Engineer: The target is a MagZ family protein from Erysipelothrix, possibly a single domain: MTEIFEIIDAMRKQFGWDQSDTKETMSHFLLDEAKELVESLNEPEEAFKKELADVLMYAFAICMDEGYDVKTLIEDKANEVKQREY

The starting minibinder is: SRREREFIEVIARMRQSLRRMERDGASAANIAYMRRILRKAESMRERVRASGGRLGNSMPVMGSLFDARDALQ

Folding the sequences together gives this model.
């Protein structure tokens, strides 16, 4: 995770995005990009992978800014789901 | 704004490329990709215009411009 966060951080600093993005704006960007991801399903695989990377970058940027540990976030949810009956 | 002019230029080039692709029988997948990237660019150009240029350096705006230029390569 540290290497991935370093990649995203370097990109955001290069363009000044770390100064302007908020949890709210990045959440809206994530929603928009998830729609693009679905629309890319009938396009070349490279297009789908690009949109998936964008979705991941927004989700990770929120975690970086909020101080969430990605592994812990996912483990806590997974444990909660495992304990529930469906 | 400069960002808006960049979008206007790339949109014009994408529309021309899409017309050639349709005329020349490019694959449905490639046409769909070009159409989607064009729609994103048009949407982002409008966001830049409506914000008076304030959003011109935001991640989705610049990402859309990068994607549009790559699609023309």
């Amino acid at each position: 995770m540290t290497e991935i966060f370093e990649i995203i951080d370097a990109m955001r600093k290069q363009f000044g995005w770390d100064q302007s993005d908020t949890k709210e704006t990045m959440s809206h960007f994530l929603l928009d990009e998830a729609k693009e991801l679905v629309e890319s399903l009938n396009e070349p695989e490279e297009a789908f992978k690009k949109e998936l990377a964008d979705v991941l970058m927004y989700a990770f940027a929120i975690c970086m800014d909020e101080g969430y540990d990605v592994k812990t976030l996912i483990e806590d949810k997974a444990n909660e789901v495992k304990q529930r009956e469906y | 704004s400069r960002r808006e002019r960049e979008f206007i230029e790339v949109i014009a080039r994408m529309r021309q490329s899409l017309r050639r692709m349709e005329r020349d029988g490019a694959s449905a997948a490639n046409i769909a990709y070009m159409r989607r990237i064009l729609r994103k660019a048009e949407s982002m150009r409008e966001r830049v215009r409506a914000s008076g240029g304030r959003l011109g350096n935001s991640m989705p705006v610049m990402g859309s411009l990068f994607d549009a230029r790559d699609a023309l390569q």

What is the site like?

Analyst: It has an acidic stretch, including target Asp32, Glu33, Glu36, Glu39, Glu43 and Glu51, which faces Arg36, Arg39, Lys40 and Arg47 on the binder's second helix. The binder's third helix rests on a hydrophobic patch that includes target Phe15, Trp17, Phe29 and Tyr58. Every structure here, and every gain or loss, is computed rather than measured.

Engineer: What happens with N30E, Y33F, R36Q and F66S together?

Analyst: They are predicted to be strongly damaging, leaving no reliable pose. Binder Arg36 forms salt bridges with target Glu36, Glu43 and Glu51, which neutral glutamine cannot do. That is a plausible cause, though the edits also add negative charge and remove the ring that meets target Phe15.

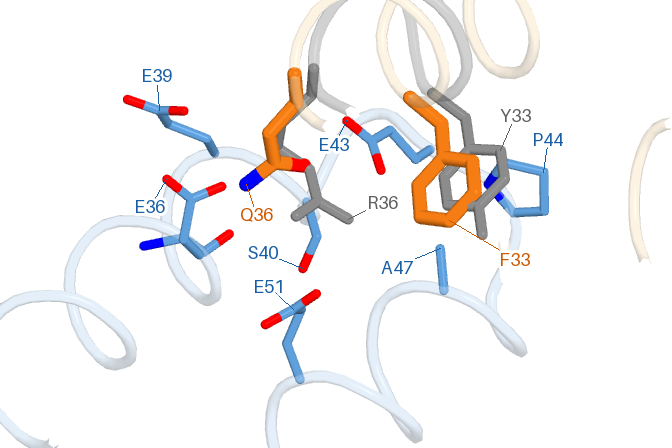
R36Q and Y33F, laid onto the earlier pose near target Glu36, Glu43 and Glu51, with old side chains gray, new ones orange and target residues blue. Each close-up shows one of several predicted models, with close polar atoms joined by dashes; a bond that most other predictions lack is treated as absent in the text.

Engineer: And S64T, in the third helix?

Analyst: It is predicted to be advantageous and becomes the running best. Neither side chain keeps a steady hold on the target, so the effect is probably indirect. Binder Lys40 gains a salt bridge to target Asp54, and binder Met44 and Arg47 settle against target Phe29, while contacts with target Trp17 are lost.

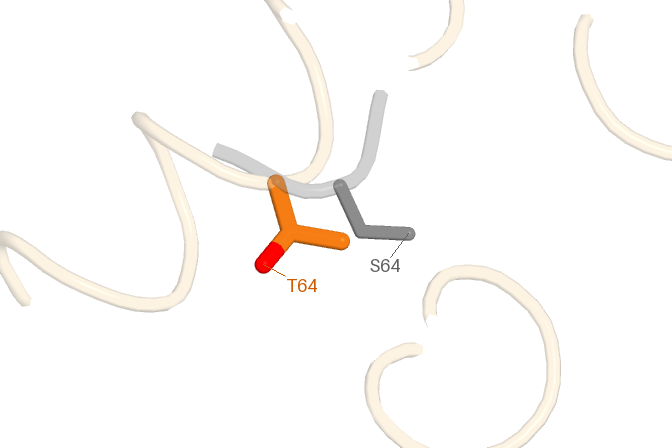
S64T, with no target residue close enough to draw.

Engineer: How about Y33K, R36V, M44Y and L55M?

Analyst: The prediction is damaging. The pose shifts: binder Val36 touches target Glu43 and Ala47 but cannot form salt bridges, and binder Lys33 loses the tyrosine's packing. Binder Tyr44 hydrogen-bonds to target Glu33 and binder Met55 reaches target Phe29, apparently without making up the loss.

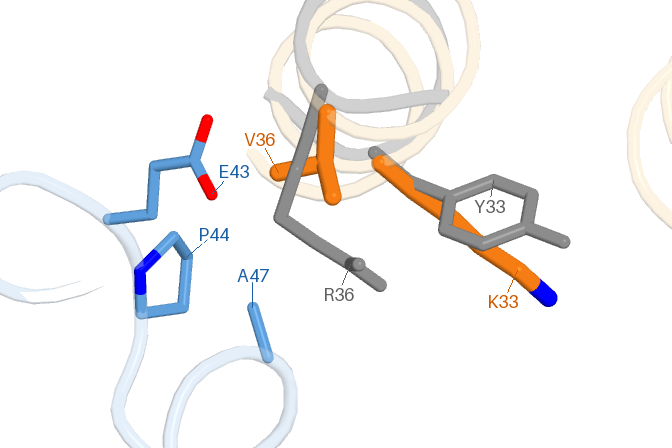
R36V and Y33K near target Glu43, Pro44 and Ala47, with the old binder laid onto the new pose.

Engineer: What does K40Y do?

Analyst: This edit is predicted to be severely damaging, with no dependable pose. Binder Lys40 pairs with target Glu33, Glu51 and Asp54, and a bulky, uncharged ring presumably suits that cluster poorly.

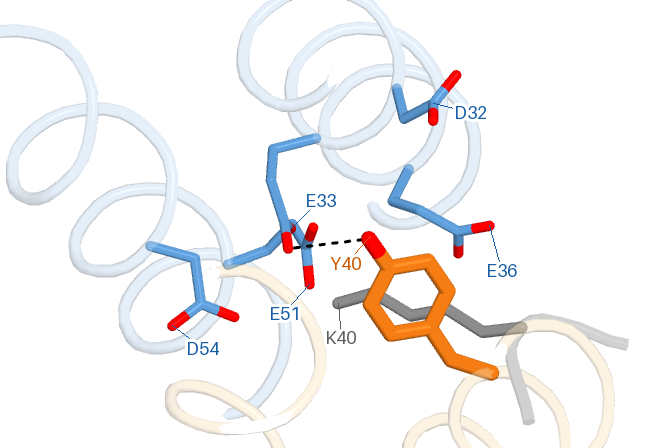
K40Y near target Glu33, Glu51 and Asp54.

Engineer: And M62Q?

Analyst: It is predicted to be heavily damaging, and the pose becomes uncertain. Binder Met62 lies against target Phe15. A polar amide may replace that hydrophobic contact poorly, at least in this version of the binder.

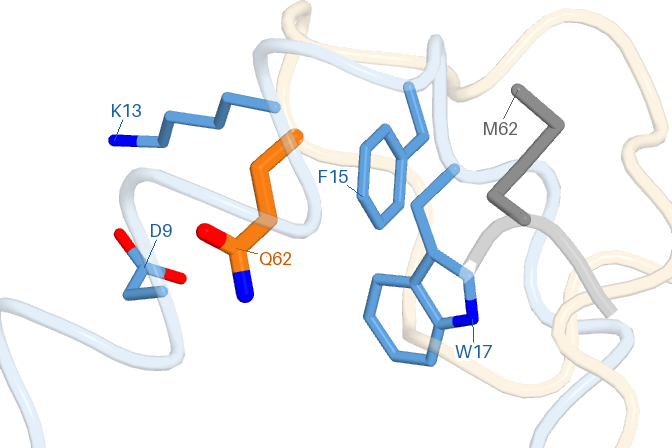
M62Q, laid onto the earlier pose near target Phe15 and Trp17.

Engineer: What about R39K?

Analyst: The variant is predicted to be strongly damaging. Binder Arg39 only grazes target Glu39, and lysine makes no lasting contact. Farther away, binder Ser58 loses its hydrogen bond to target Asp21, and binder Met59 leaves target Phe15. The small local change does not explain so large a drop.

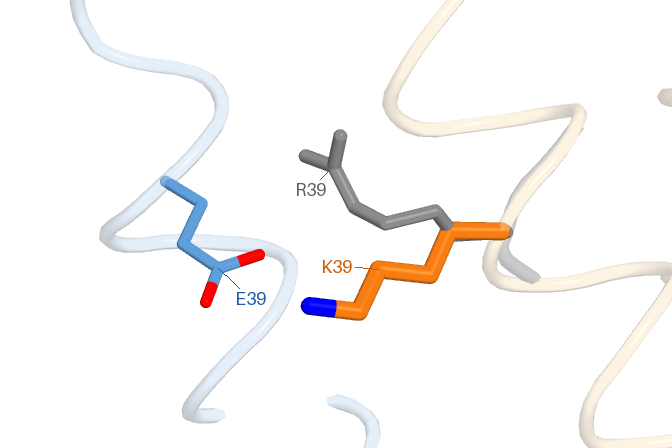
R39K beside target Glu39.

Engineer: How does I37M fare?

Analyst: It is predicted to be damaging. Both side chains just brush target Glu51, but binder Lys40 loses target Asp54, and binder Met59 and Met62 move from target Phe15 to Trp17. The edit may alter how the helices sit.

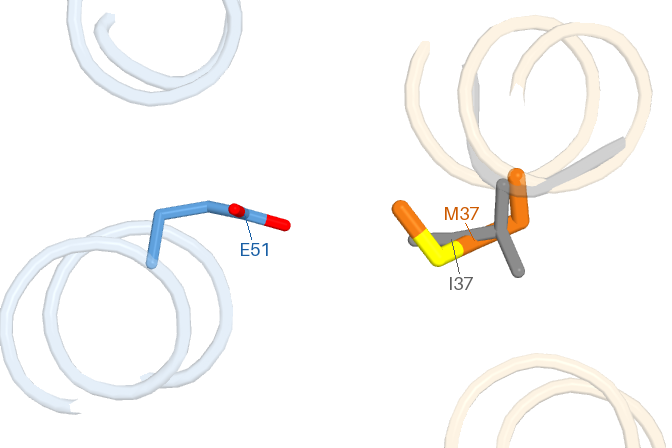
I37M beside target Glu51.

Engineer: What of R36Q, R54H, L55F and D67P?

Analyst: Together they are predicted to be severely damaging, and no trustworthy pose emerges. Binder Arg36's salt bridges go again. Replacing binder Asp67 removes a charge close to target Glu51 and Asp54, but proline may disrupt the third helix. The causes cannot be separated.

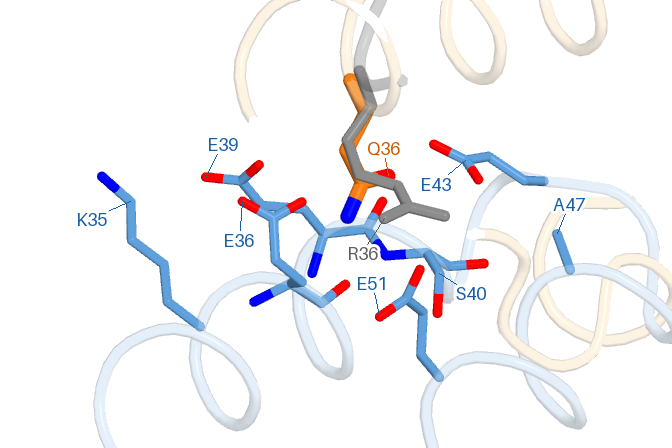
R36Q, laid onto the earlier pose near target Glu36, Glu43 and Glu51.

Engineer: And N30L?

Analyst: A damaging effect is predicted. Binder Asn30 lightly touches target Pro44, and leucine finds no stable partner. Neighbouring binder Ala29 loses target Glu43, and binder Ser58 loses target Asp21, suggesting that the binder sits slightly differently.

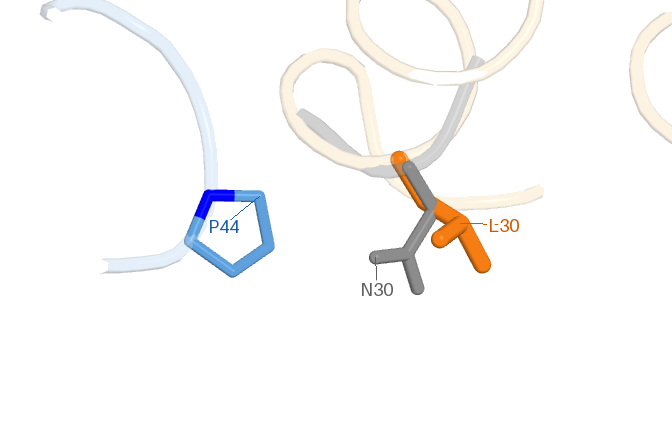
N30L beside target Pro44.

Engineer: What about R47N, L55I, N57T and F66E?

Analyst: This set is predicted to be damaging. Binder Thr57 adds hydrogen bonds to target Asp18, but binder Asn47 gives up the salt bridge to target Asp32, and binder Glu66 puts a charge against target Phe15. Binder Lys40 also loses target Asp54. The losses seem to outweigh the new bonds.

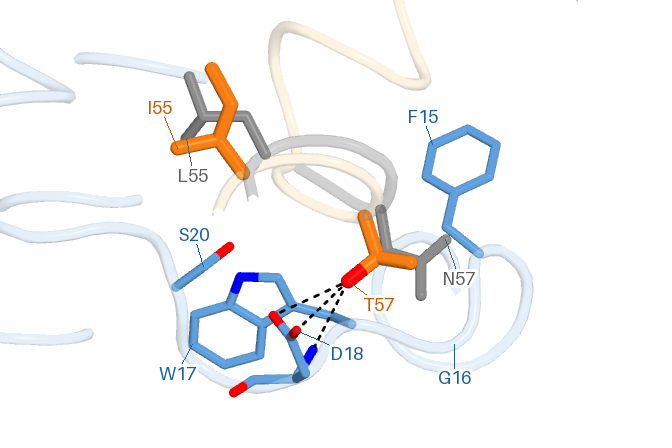
N57T and L55I near target Gly16, Asp18 and Ser20.

Engineer: How do S17K, I37M, R47K and M62Q fare?

Analyst: The combination is predicted to be advantageous and becomes the running best, with S64T retained. Binder Lys47 keeps the salt bridge to target Asp32, though it leaves target Phe29. Binder Gln62 packs against target Phe15 and hydrogen-bonds to its backbone. Binder Met37 still grazes target Glu51, and binder Lys17 makes no steady contact, although its charge may suit an acidic target. I37M and M62Q are each predicted to be damaging alone, so context matters, and no single edit can take the credit.

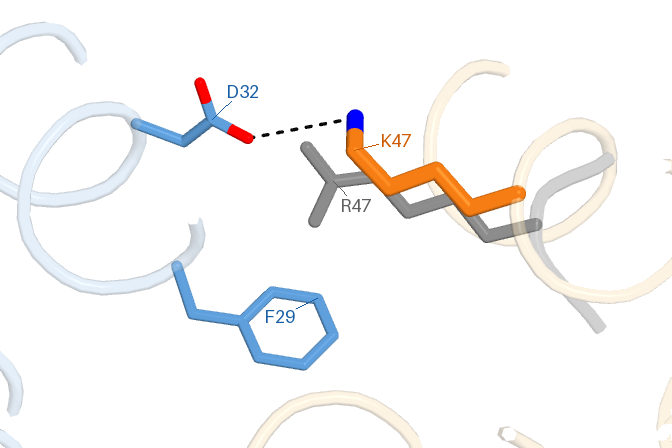
R47K near target Phe29 and Asp32.

Engineer: What happens with A29G, S58T, M59V and P60G?

Analyst: They are predicted to be heavily damaging. Binder Met59 contacts target Met11, Arg12 and Tyr58, and valine trades these for target Met57. The glycines lose most of binder Ala29's packing against target Glu43 and Pro44, and binder Pro60's against target Met26, Phe29 and Tyr58. Binder Thr58 gains contacts, but the smaller side chains probably leave the site underfilled.

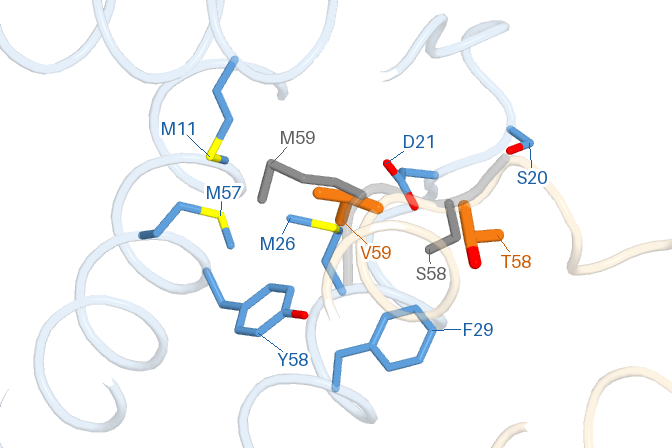
M59V and S58T near target Met11, Asp21, Met57 and Tyr58.

Engineer: And R36S?

Analyst: On its own, it is predicted to be strongly damaging. Binder Ser36 scarcely reaches target Glu43, and the arginine's salt bridges vanish. This isolates the position, and suggests that length and positive charge both count here.

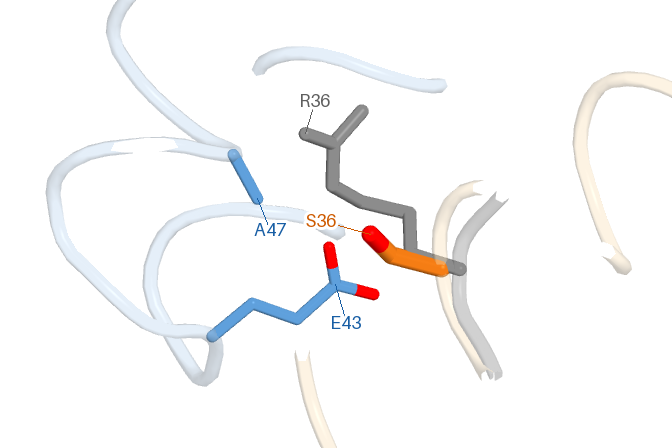
R36S near target Glu43 and Ala47, with the old binder laid onto the new pose.

Engineer: What does K40E do?

Analyst: The prediction is severely damaging, with no credible pose. Glutamate would face target Glu33, Glu51 and Asp54, probably turning attraction into repulsion. Together with K40Y, this points to a need for positive charge.

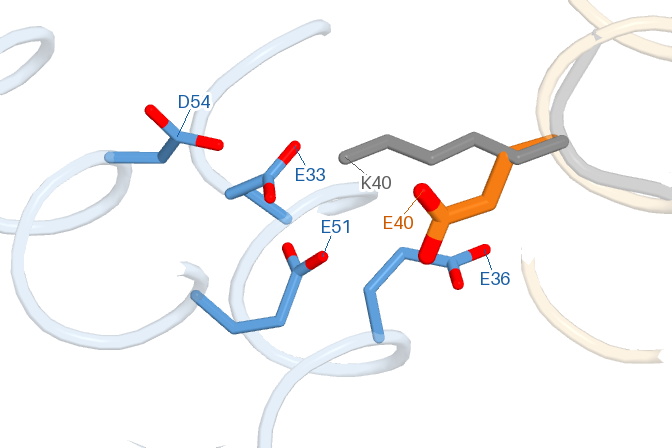
K40E, laid onto the earlier pose near target Glu33, Glu51 and Asp54.

Engineer: How about R36K, R54M, P60S and Q62H?

Analyst: This variant is predicted to be heavily damaging, and its pose is unresolved. Lysine keeps the charge but may not span target Glu36, Glu43 and Glu51 as arginine's broad tip does. However, binder Pro60's packing and binder Gln62's hydrogen bond are also at stake, so lysine cannot be judged alone.

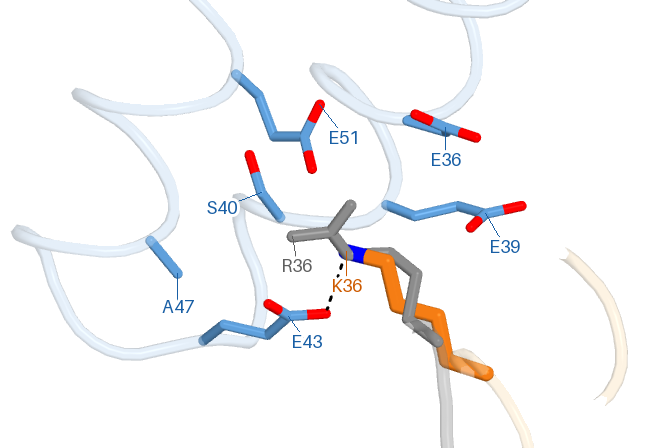
R36K near target Glu36, Glu43 and Glu51.

Engineer: And A32L, Y33H, R39Q and G63A?

Analyst: These are predicted to be damaging. Binder His33 keeps the tyrosine's packing and hydrogen-bonds to target Glu43, binder Ala63 meets target Phe15, and binder Leu32 stays peripheral. But binder Gln39 loses the salt bridge to target Glu39, and binder Arg36 packs less against target Glu36, which may cost more than is gained.

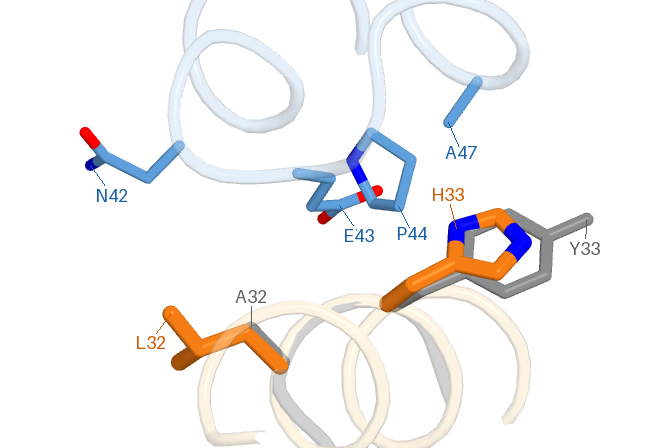
Y33H and A32L near target Asn42, Glu43 and Ala47.

Engineer: Which design is best overall?

Analyst: The one carrying S17K, I37M, R47K, M62Q and S64T. It is predicted to be far better than the start, with a confidently modelled interface: SRREREFIEVIARMRQKLRRMERDGASAANIAYMRRMLRKAESMREKVRASGGRLGNSMPVQGTLFDARDALQ

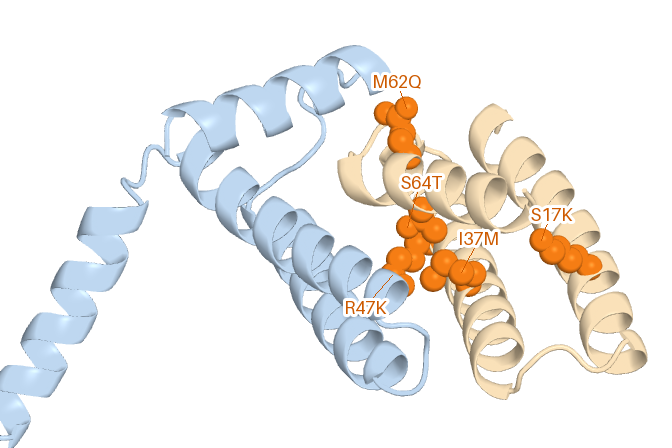
The final complex, with the target pale blue, the binder pale orange and side chains that differ from the start as orange spheres.

Engineer: So what does this target want from a binder?

Analyst: The predictions favor positive side chains along the second helix, facing the target's acids. The clearest cases are binder Arg36, against target Glu36, Glu43 and Glu51, and binder Lys40, against target Glu33, Glu51 and Asp54. Arginine is preferred at binder position 39, while either lysine or arginine at 47 reaches target Asp32.

They also appear to favor keeping binder Met59 and Pro60 in the hydrophobic patch, and binder Ala29 and Tyr33 against target Glu43, though these are only changed in groups. At binder position 62, methionine suits target Phe15, and glutamine is favored only alongside its companion edits. Threonine is preferred to serine at 64, despite lacking steady contact.

The predictions argue against neutral or acidic replacements at binder positions 36 and 40, shrinking the packing residues, and assuming that a new hydrogen bond pays for a lost salt bridge.